# Minibinder design against a Marinifilum carboxymuconolactone decarboxylase family protein

The site on this target, a carboxymuconolactone decarboxylase family protein from Marinifilum, posed a mixed chemical problem. Aromatic and aliphatic side chains lay among acidic and other polar groups, so a binder had to cover greasy surface without stranding charges. All structures and binding outcomes here were computed, and none was measured.

Target sequence: MEAKRDMKRKKIYEEIEQTFGLIPTMFKLIPDNTLELEWNLFKKLQLEDGAIDTKNRELIGLSIAAVTKCKYCAYFHTEMARLFGASDEEIEEAVHFAKATSGWSTYVNGMQIDYDEFTREIDAACEHVKHMQLQH

Starting minibinder, 91 residues: GRPPTPRSRRIARLRARALVLAVEVNQRSKAGDVAAAERALARAMKIKPKLEAILEETDDEEDKQAIDLGLMKISVMRQVHLGRKAKFAAQ

Computed backbone of the complex, before any changes:
Amino acid sequence: MEAKRDMKRKKIYEEIEQTFGLIPTMFKLIPDNTLELEWNLFKKLQLEDGAIDTKNRELIGLSIAAVTKCKYCAYFHTEMARLFGASDEEIEEAVHFAKATSGWSTYVNGMQIDYDEFTREIDAACEHVKHMQLQH
Amino acid sequence: GRPPTPRSRRIARLRARALVLAVEVNQRSKAGDVAAAERALARAMKIKPKLEAILEETDDEEDKQAIDLGLMKISVMRQVHLGRKAKFAAQ
């Protein structure tokens, strides 16, 4: 039982080390029974292509890090965004956008804006935009 | 932070070149241009031993961290390219 868990962990460690060149502490601390699942999910979400390209996924991650105030996440997503081709301007914009969106959240909830009225206003604005686009 | 040293400047130059090459690997690999991606990767892999040599020589923790970040970026992009190549070959 223990030897079988040690071999499974060793195999996952070999993949992590092949990928990063080291085994980050965050993976060393994951329990034996979830490490493989966590590593496979990490590869799928962080390293593989998907509907949102990897650069933009890292910029999304950076925006989340800014709102949650996670310094680990901010460092990681900044460096990964650069690896996937993000410019300094794109990185700055992701952080600025996170600030702006979070600020709107504070404002609209603090003012207790009626949600049904808000959605009707957005629907009306969208219909206006569609109407303007259909005029030639 | 600390003033630049000749060693830290050399590390910064090697890292900057490695990053440019890793970005090119990503772009060419994503576009399906395997030959161009592998040429860029070969160039990045020539930087790897230069960074490793400095890592063996330095006791400076900031130098080590900077080198490790550069090596990590080369390694990650190699694995991303190999993953794309494997998926493309399976289609």

The binder met the target through helices 1 and 3. Each variant changed the baseline, meaning the best design so far, and was compared with it.

(1) p.Met72Leu was annotated as probably a far worse binder. Met72, on binder helix 3, had packed against the target's Phe20, and the variant could not be placed on the target with confidence. Leucine is also hydrophobic, but it is shorter and branched, so the contact may have needed methionine's reach and flexibility.

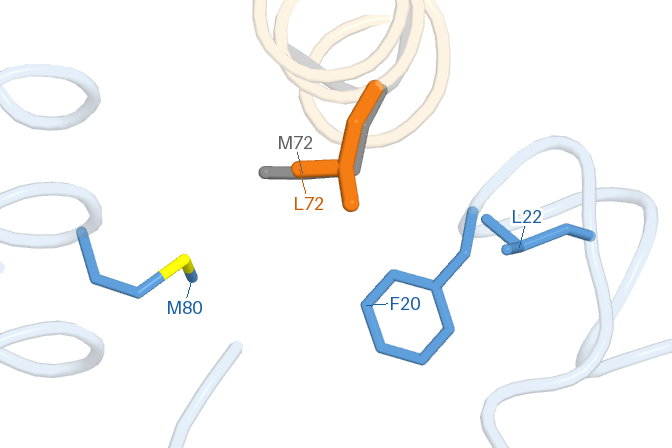
Close-up of p.Met72Leu with target Phe20, Leu22 and Met80, showing the old side chain in gray, the new one in orange and target residues in blue. Dashes in these pictures mark polar contacts in a single prediction; the description keeps to bonds found in a majority of the models.

(2) p.Ser75Tyr was evaluated for binding, and the prediction was strongly unfavorable. Ser75, on helix 3, had hydrogen-bonded to the backbone of target Gln18 and Thr19. No reliable complex emerged with tyrosine, whose long, rigid side chain may not have fitted so close to the target's main chain.

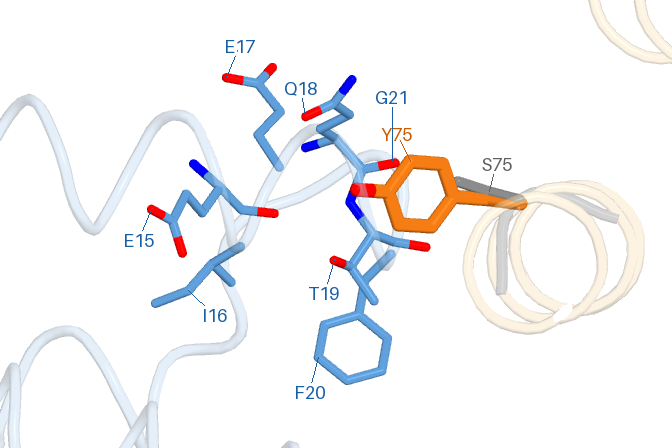
p.Ser75Tyr laid onto the baseline's pose, beside target residues Glu15 to Gly21.

(3) The p.Gly83Met variant was compared with the baseline, and its predicted binding was better. Gly83, on helix 3, had made no lasting contact, whereas methionine packed against target Leu47. Binder Ser75 also gained packing on target Phe20, while binder Gln79 lost its contact with target Gln18. Covering more hydrophobic surface probably helped, as may methionine's greater preference for helices. This variant became the baseline.

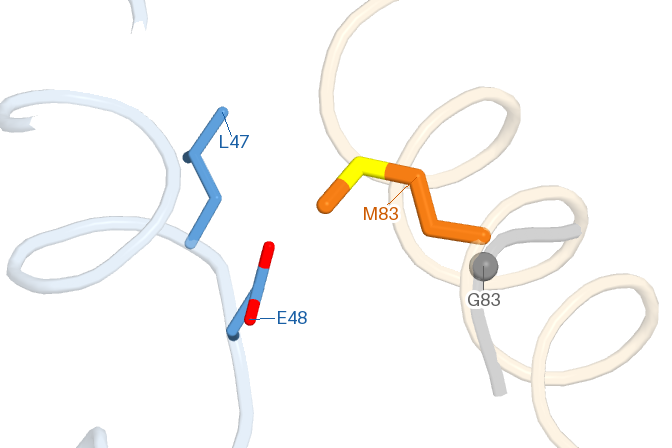
p.Gly83Met with target Leu47 and Glu48.

(4) p.Ser75His versus the baseline came out about equal in predicted binding. Histidine gave up serine's hydrogen bonds to the target backbone, kept the packing on Phe20 and added Gly21. The extra packing plausibly offset the lost bonds, with a ring smaller than tyrosine's finding room. The baseline kept serine.

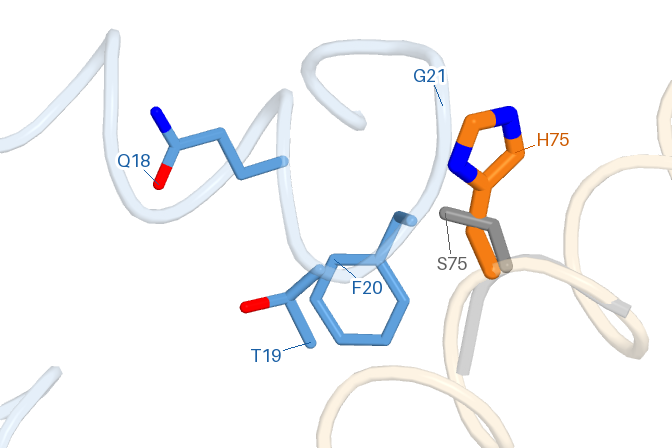
p.Ser75His with target Gln18, Thr19, Phe20 and Gly21.

(5) With p.Lys30Met in place, the target was predicted to be engaged about as well as by the baseline. Lys30, on helix 1, had formed a salt bridge with target Asp53, and methionine found no stable partner. The ion pair seemed to be worth little, as is common where water competes for the charges. The change was not kept.

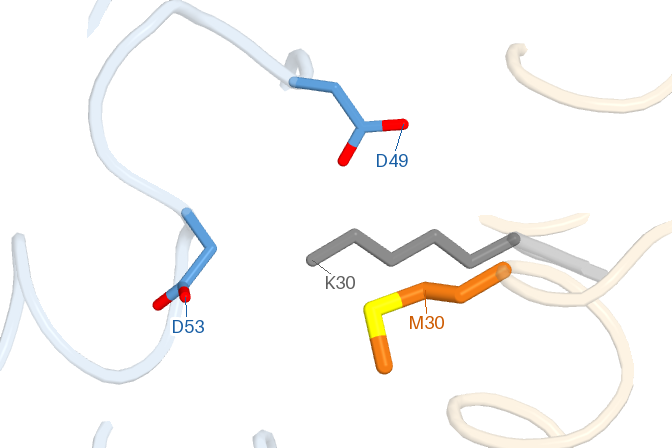
p.Lys30Met with target Asp49 and Asp53.

(6) p.Gln79Met was annotated as probably a much poorer binder. Gln79, on helix 3, had rested against target Thr19, and with methionine the binding mode became uncertain. A side chain of similar size without the polar amide may have suited this spot badly, although the contacts did not establish why.

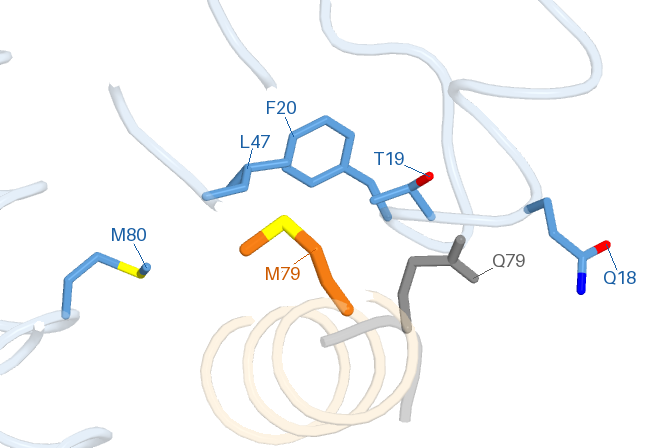
p.Gln79Met with target Gln18, Thr19, Phe20, Leu47 and Met80.

(7) p.Gln79Lys was evaluated next, and the computed call was strongly unfavorable. The same packing on target Thr19 was at stake, and again no dependable pose was found. Lysine is polar, so hydrophobicity could not explain both results. Methionine and lysine both have long, flexible chains that may have been hard to accommodate here.

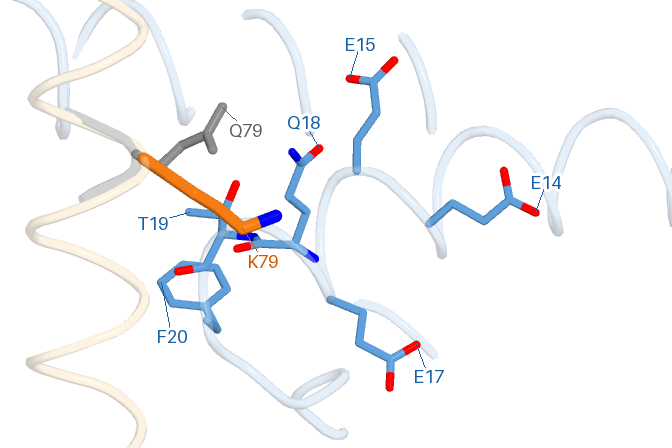
p.Gln79Lys laid onto the baseline's pose, with target Glu14, Glu15 and Glu17 to Phe20.

(8) The p.Lys73Met + p.Val80Ile + p.Arg84Tyr variant was judged far worse than the baseline in predicted binding. All three positions lay on helix 3. Lys73 had packed on target Glu79 and Leu83 and formed a salt bridge with that glutamate, Val80 had packed on target Leu47 and Phe84, and Arg84 had paired with target Asp49. The variant had no trustworthy pose. Losing two ion pairs or crowding a hydrophobic contact could have been responsible, but the effects could not be separated.

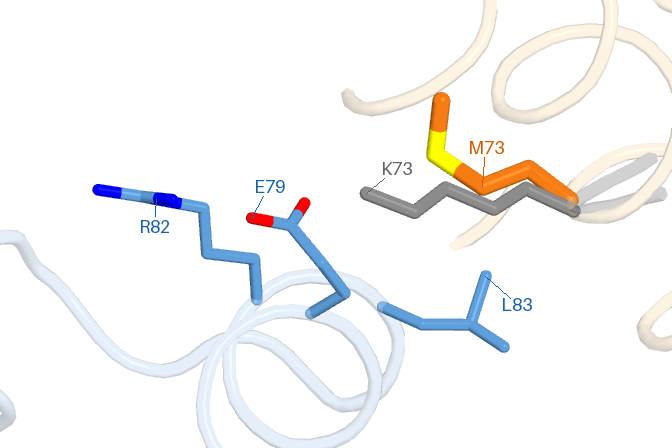
p.Lys73Met with target Glu79, Arg82 and Leu83.

(9) p.Leu69Phe versus the baseline was weaker in predicted binding. Leu69, on helix 3, had packed against target Glu79. Phenylalanine kept that contact and reached target Tyr75, but binder Lys73 lost its packing on the glutamate. The ring may have gained its new contact by disturbing a neighbor's fit.

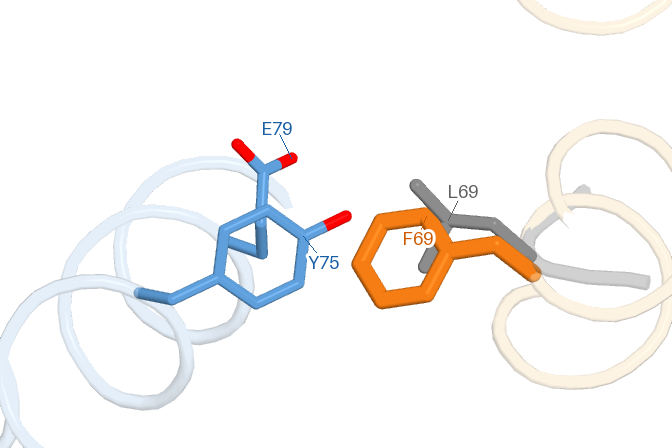
p.Leu69Phe with target Tyr75 and Glu79.

(10) With p.Gln65Asp + p.Arg78Lys + p.Val80Ala in place, modelled engagement was far worse than the baseline's. On helix 3, Gln65 and Arg78 had only grazed target Tyr75 and Gln18, respectively, while Val80 had packed on target Leu47 and Phe84. The complex could no longer be modelled with confidence. Shrinking valine to alanine could have left a hydrophobic gap, but that change was not tested alone.

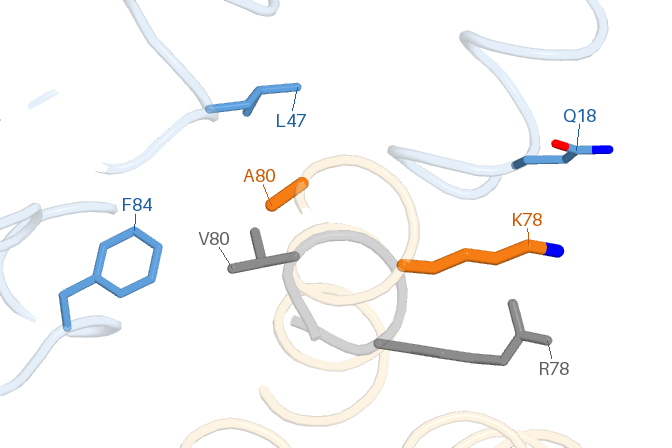
p.Val80Ala and p.Arg78Lys with target Gln18, Leu47 and Phe84.

(11) p.Ala22Leu + p.Asp68Arg + p.Ser75His was annotated as probably a better binder. On helix 1, Ala22 had scarcely reached target Leu83, whereas leucine packed against it, and binder Leu19 now did too. Position 68, on helix 3, had no consistent contact before or after. His75 again traded backbone hydrogen bonds for packing on target Phe20 and Gly21, and binder Arg84 gained packing on target Asp49.

Since histidine alone had been neutral, fuller burial of target Leu83 was an attractive explanation. However, Arg68 also made the binder more positive near an acidic surface, and neither of these two changes was isolated. All three were carried into the new baseline.

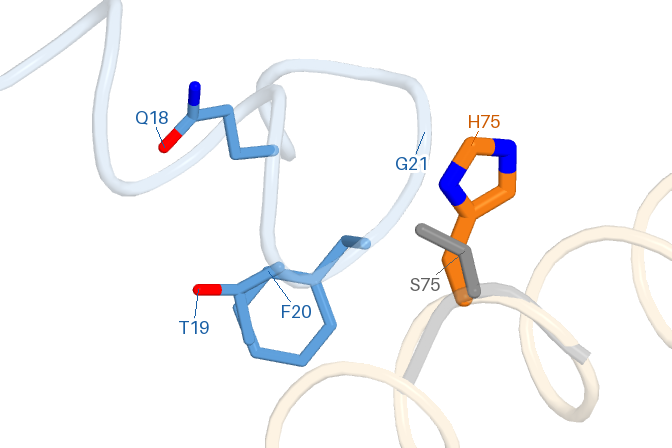
p.Ser75His with target Gln18, Thr19, Phe20 and Gly21.

(12) p.Met72Lys was evaluated for binding, and the prediction was strongly unfavorable. Methionine had packed on target Phe20, and the lysine variant lacked a credible pose. Lysine offered length and flexibility but ended in a charge. Together with the leucine result, this suggested that the position needed both methionine's shape and its nonpolar character.

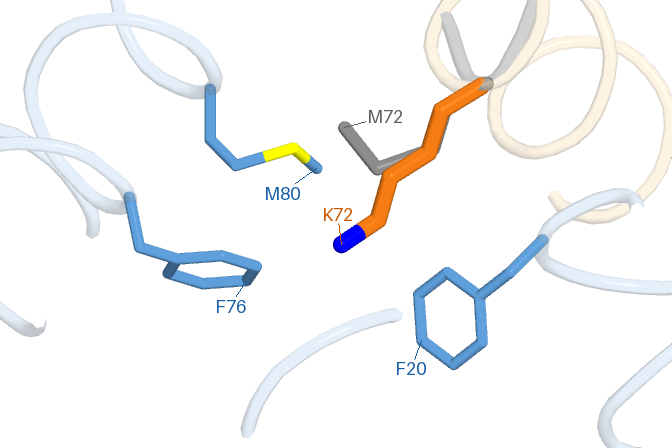
p.Met72Lys laid onto the baseline's pose, with target Phe20, Phe76 and Met80.

(13) The p.Gln79Ser variant was judged roughly equivalent to the baseline in predicted binding. Serine packed on target Thr19, as glutamine had. The amide therefore appeared dispensable, which suggested that methionine and lysine had suffered from what they introduced at this position. Glutamine was retained.

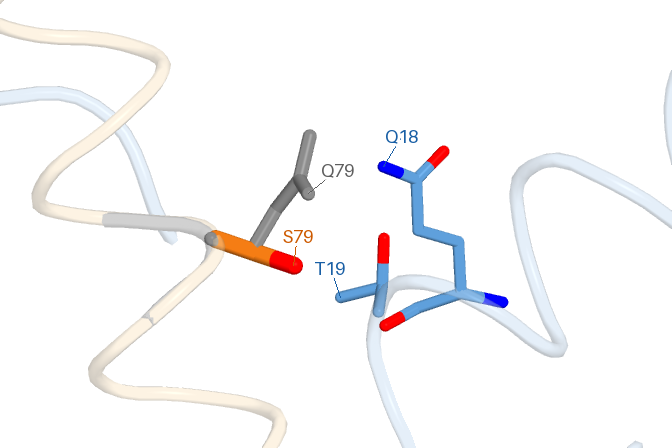
p.Gln79Ser with target Gln18 and Thr19.

(14) p.Leu69Tyr versus the baseline gave weaker predicted binding. Like phenylalanine, tyrosine added target Tyr75 to leucine's contact with target Glu79. Binder Arg15 also gained a salt bridge to that glutamate, and binder Leu19 packed on target Arg82. These gains did not explain the decline, but both results suggested that an aromatic ring fitted less well than leucine.

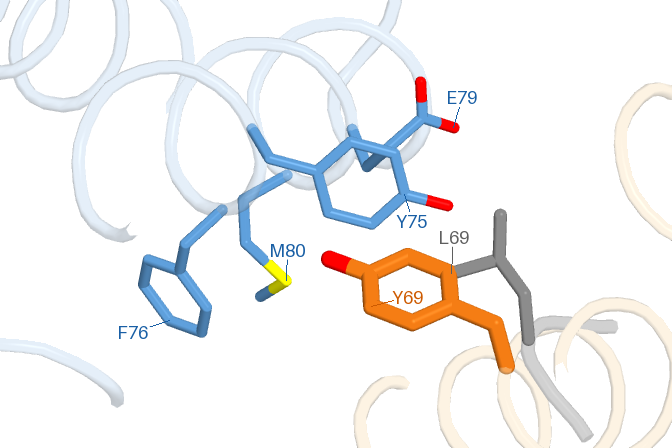
p.Leu69Tyr with target Tyr75, Phe76, Glu79 and Met80.

(15) With p.Lys30Ala in place, the target was expected to be engaged about as well as by the baseline. The salt bridge to target Asp53 disappeared, and alanine made no regular contact in its place. As with methionine, neither the charge nor its replacement seemed to matter much. Lysine stayed.

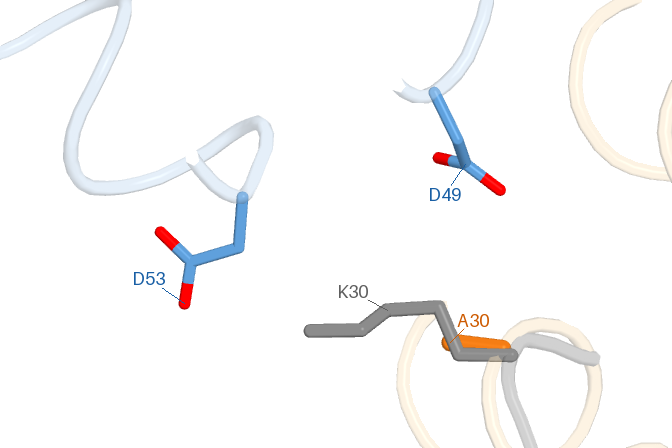
p.Lys30Ala with target Asp49 and Asp53.

(16) p.Pro6Ala was annotated as probably neutral for binding. Neither proline nor alanine, at the start of helix 1, held a contact with the target. Any added backbone freedom was presumably too remote to affect the interface, and the change was not adopted.

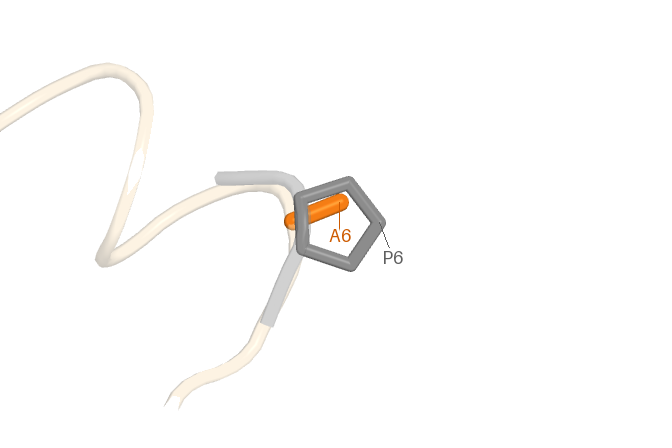
p.Pro6Ala, with no target residue near enough to be drawn.

(17) p.Lys30His + p.Gln79Thr + p.Arg84His was evaluated, and the computed call was strongly unfavorable. The salt bridges from Lys30 to target Asp53 and from Arg84 to target Asp49 were lost, and both histidines instead hydrogen-bonded to and packed on Asp49. Thr79 still touched target Thr19, but binder Asn26 lost its packing on target Phe84. Mostly uncharged histidine may have been a poor substitute for Arg84, or branched threonine may have strained helix 3. No single change could be blamed, and the baseline stood.

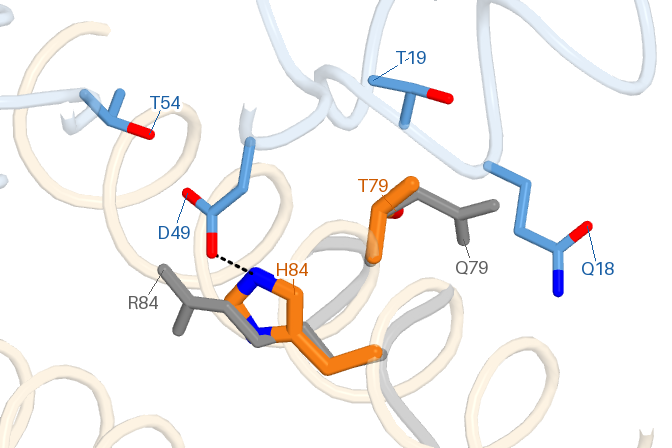
p.Gln79Thr and p.Arg84His with target Gln18, Thr19, Asp49 and Thr54.

The best design overall was variant 11, carrying p.Ala22Leu + p.Asp68Arg + p.Ser75His + p.Gly83Met. Its interface was modelled with confidence, and its predicted binding was far better than that of the starting design.

Final sequence: GRPPTPRSRRIARLRARALVLLVEVNQRSKAGDVAAAERALARAMKIKPKLEAILEETDDEEDKQAIRLGLMKIHVMRQVHLMRKAKFAAQ

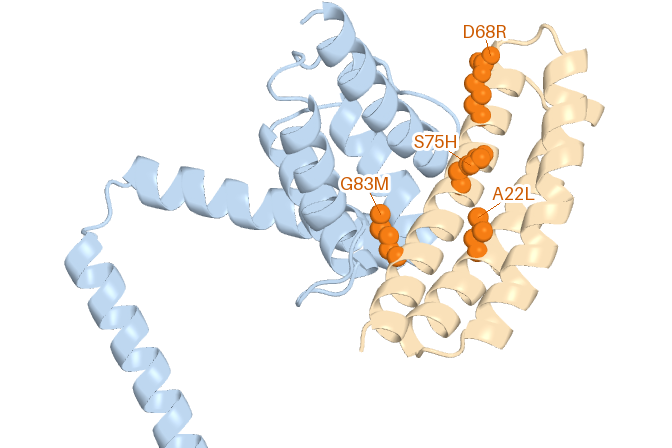
The whole final complex, with the target in pale blue, the binder in pale orange and side chains that differ from the start as orange spheres.

The predictions favored a binder that covered the target's hydrophobic residues with well-fitted nonpolar side chains. Binder Met72 and Val76 lay on target Phe20, with Val76 also forming a backbone hydrogen bond to target Thr19. Binder Leu19, Leu22, Val76 and Met77 covered target Leu83, while binder Asn26, Met77 and Val80 met target Phe84. Binder Met83, the only improvement isolated as a single change, reached target Lys43 and Leu47.

Among the binder's polar positions, the predictions accepted serine or histidine at 75 and glutamine or serine at 79. The Lys30 salt bridge appeared optional. Binder Lys73 and Arg84, paired with target Glu79 and Asp49, seemed prudent to keep along with Val80, although all three were altered only in combinations. The predictions disfavored leucine or lysine at binder position 72, tyrosine at 75, methionine or lysine at 79, and aromatic rings in place of Leu69.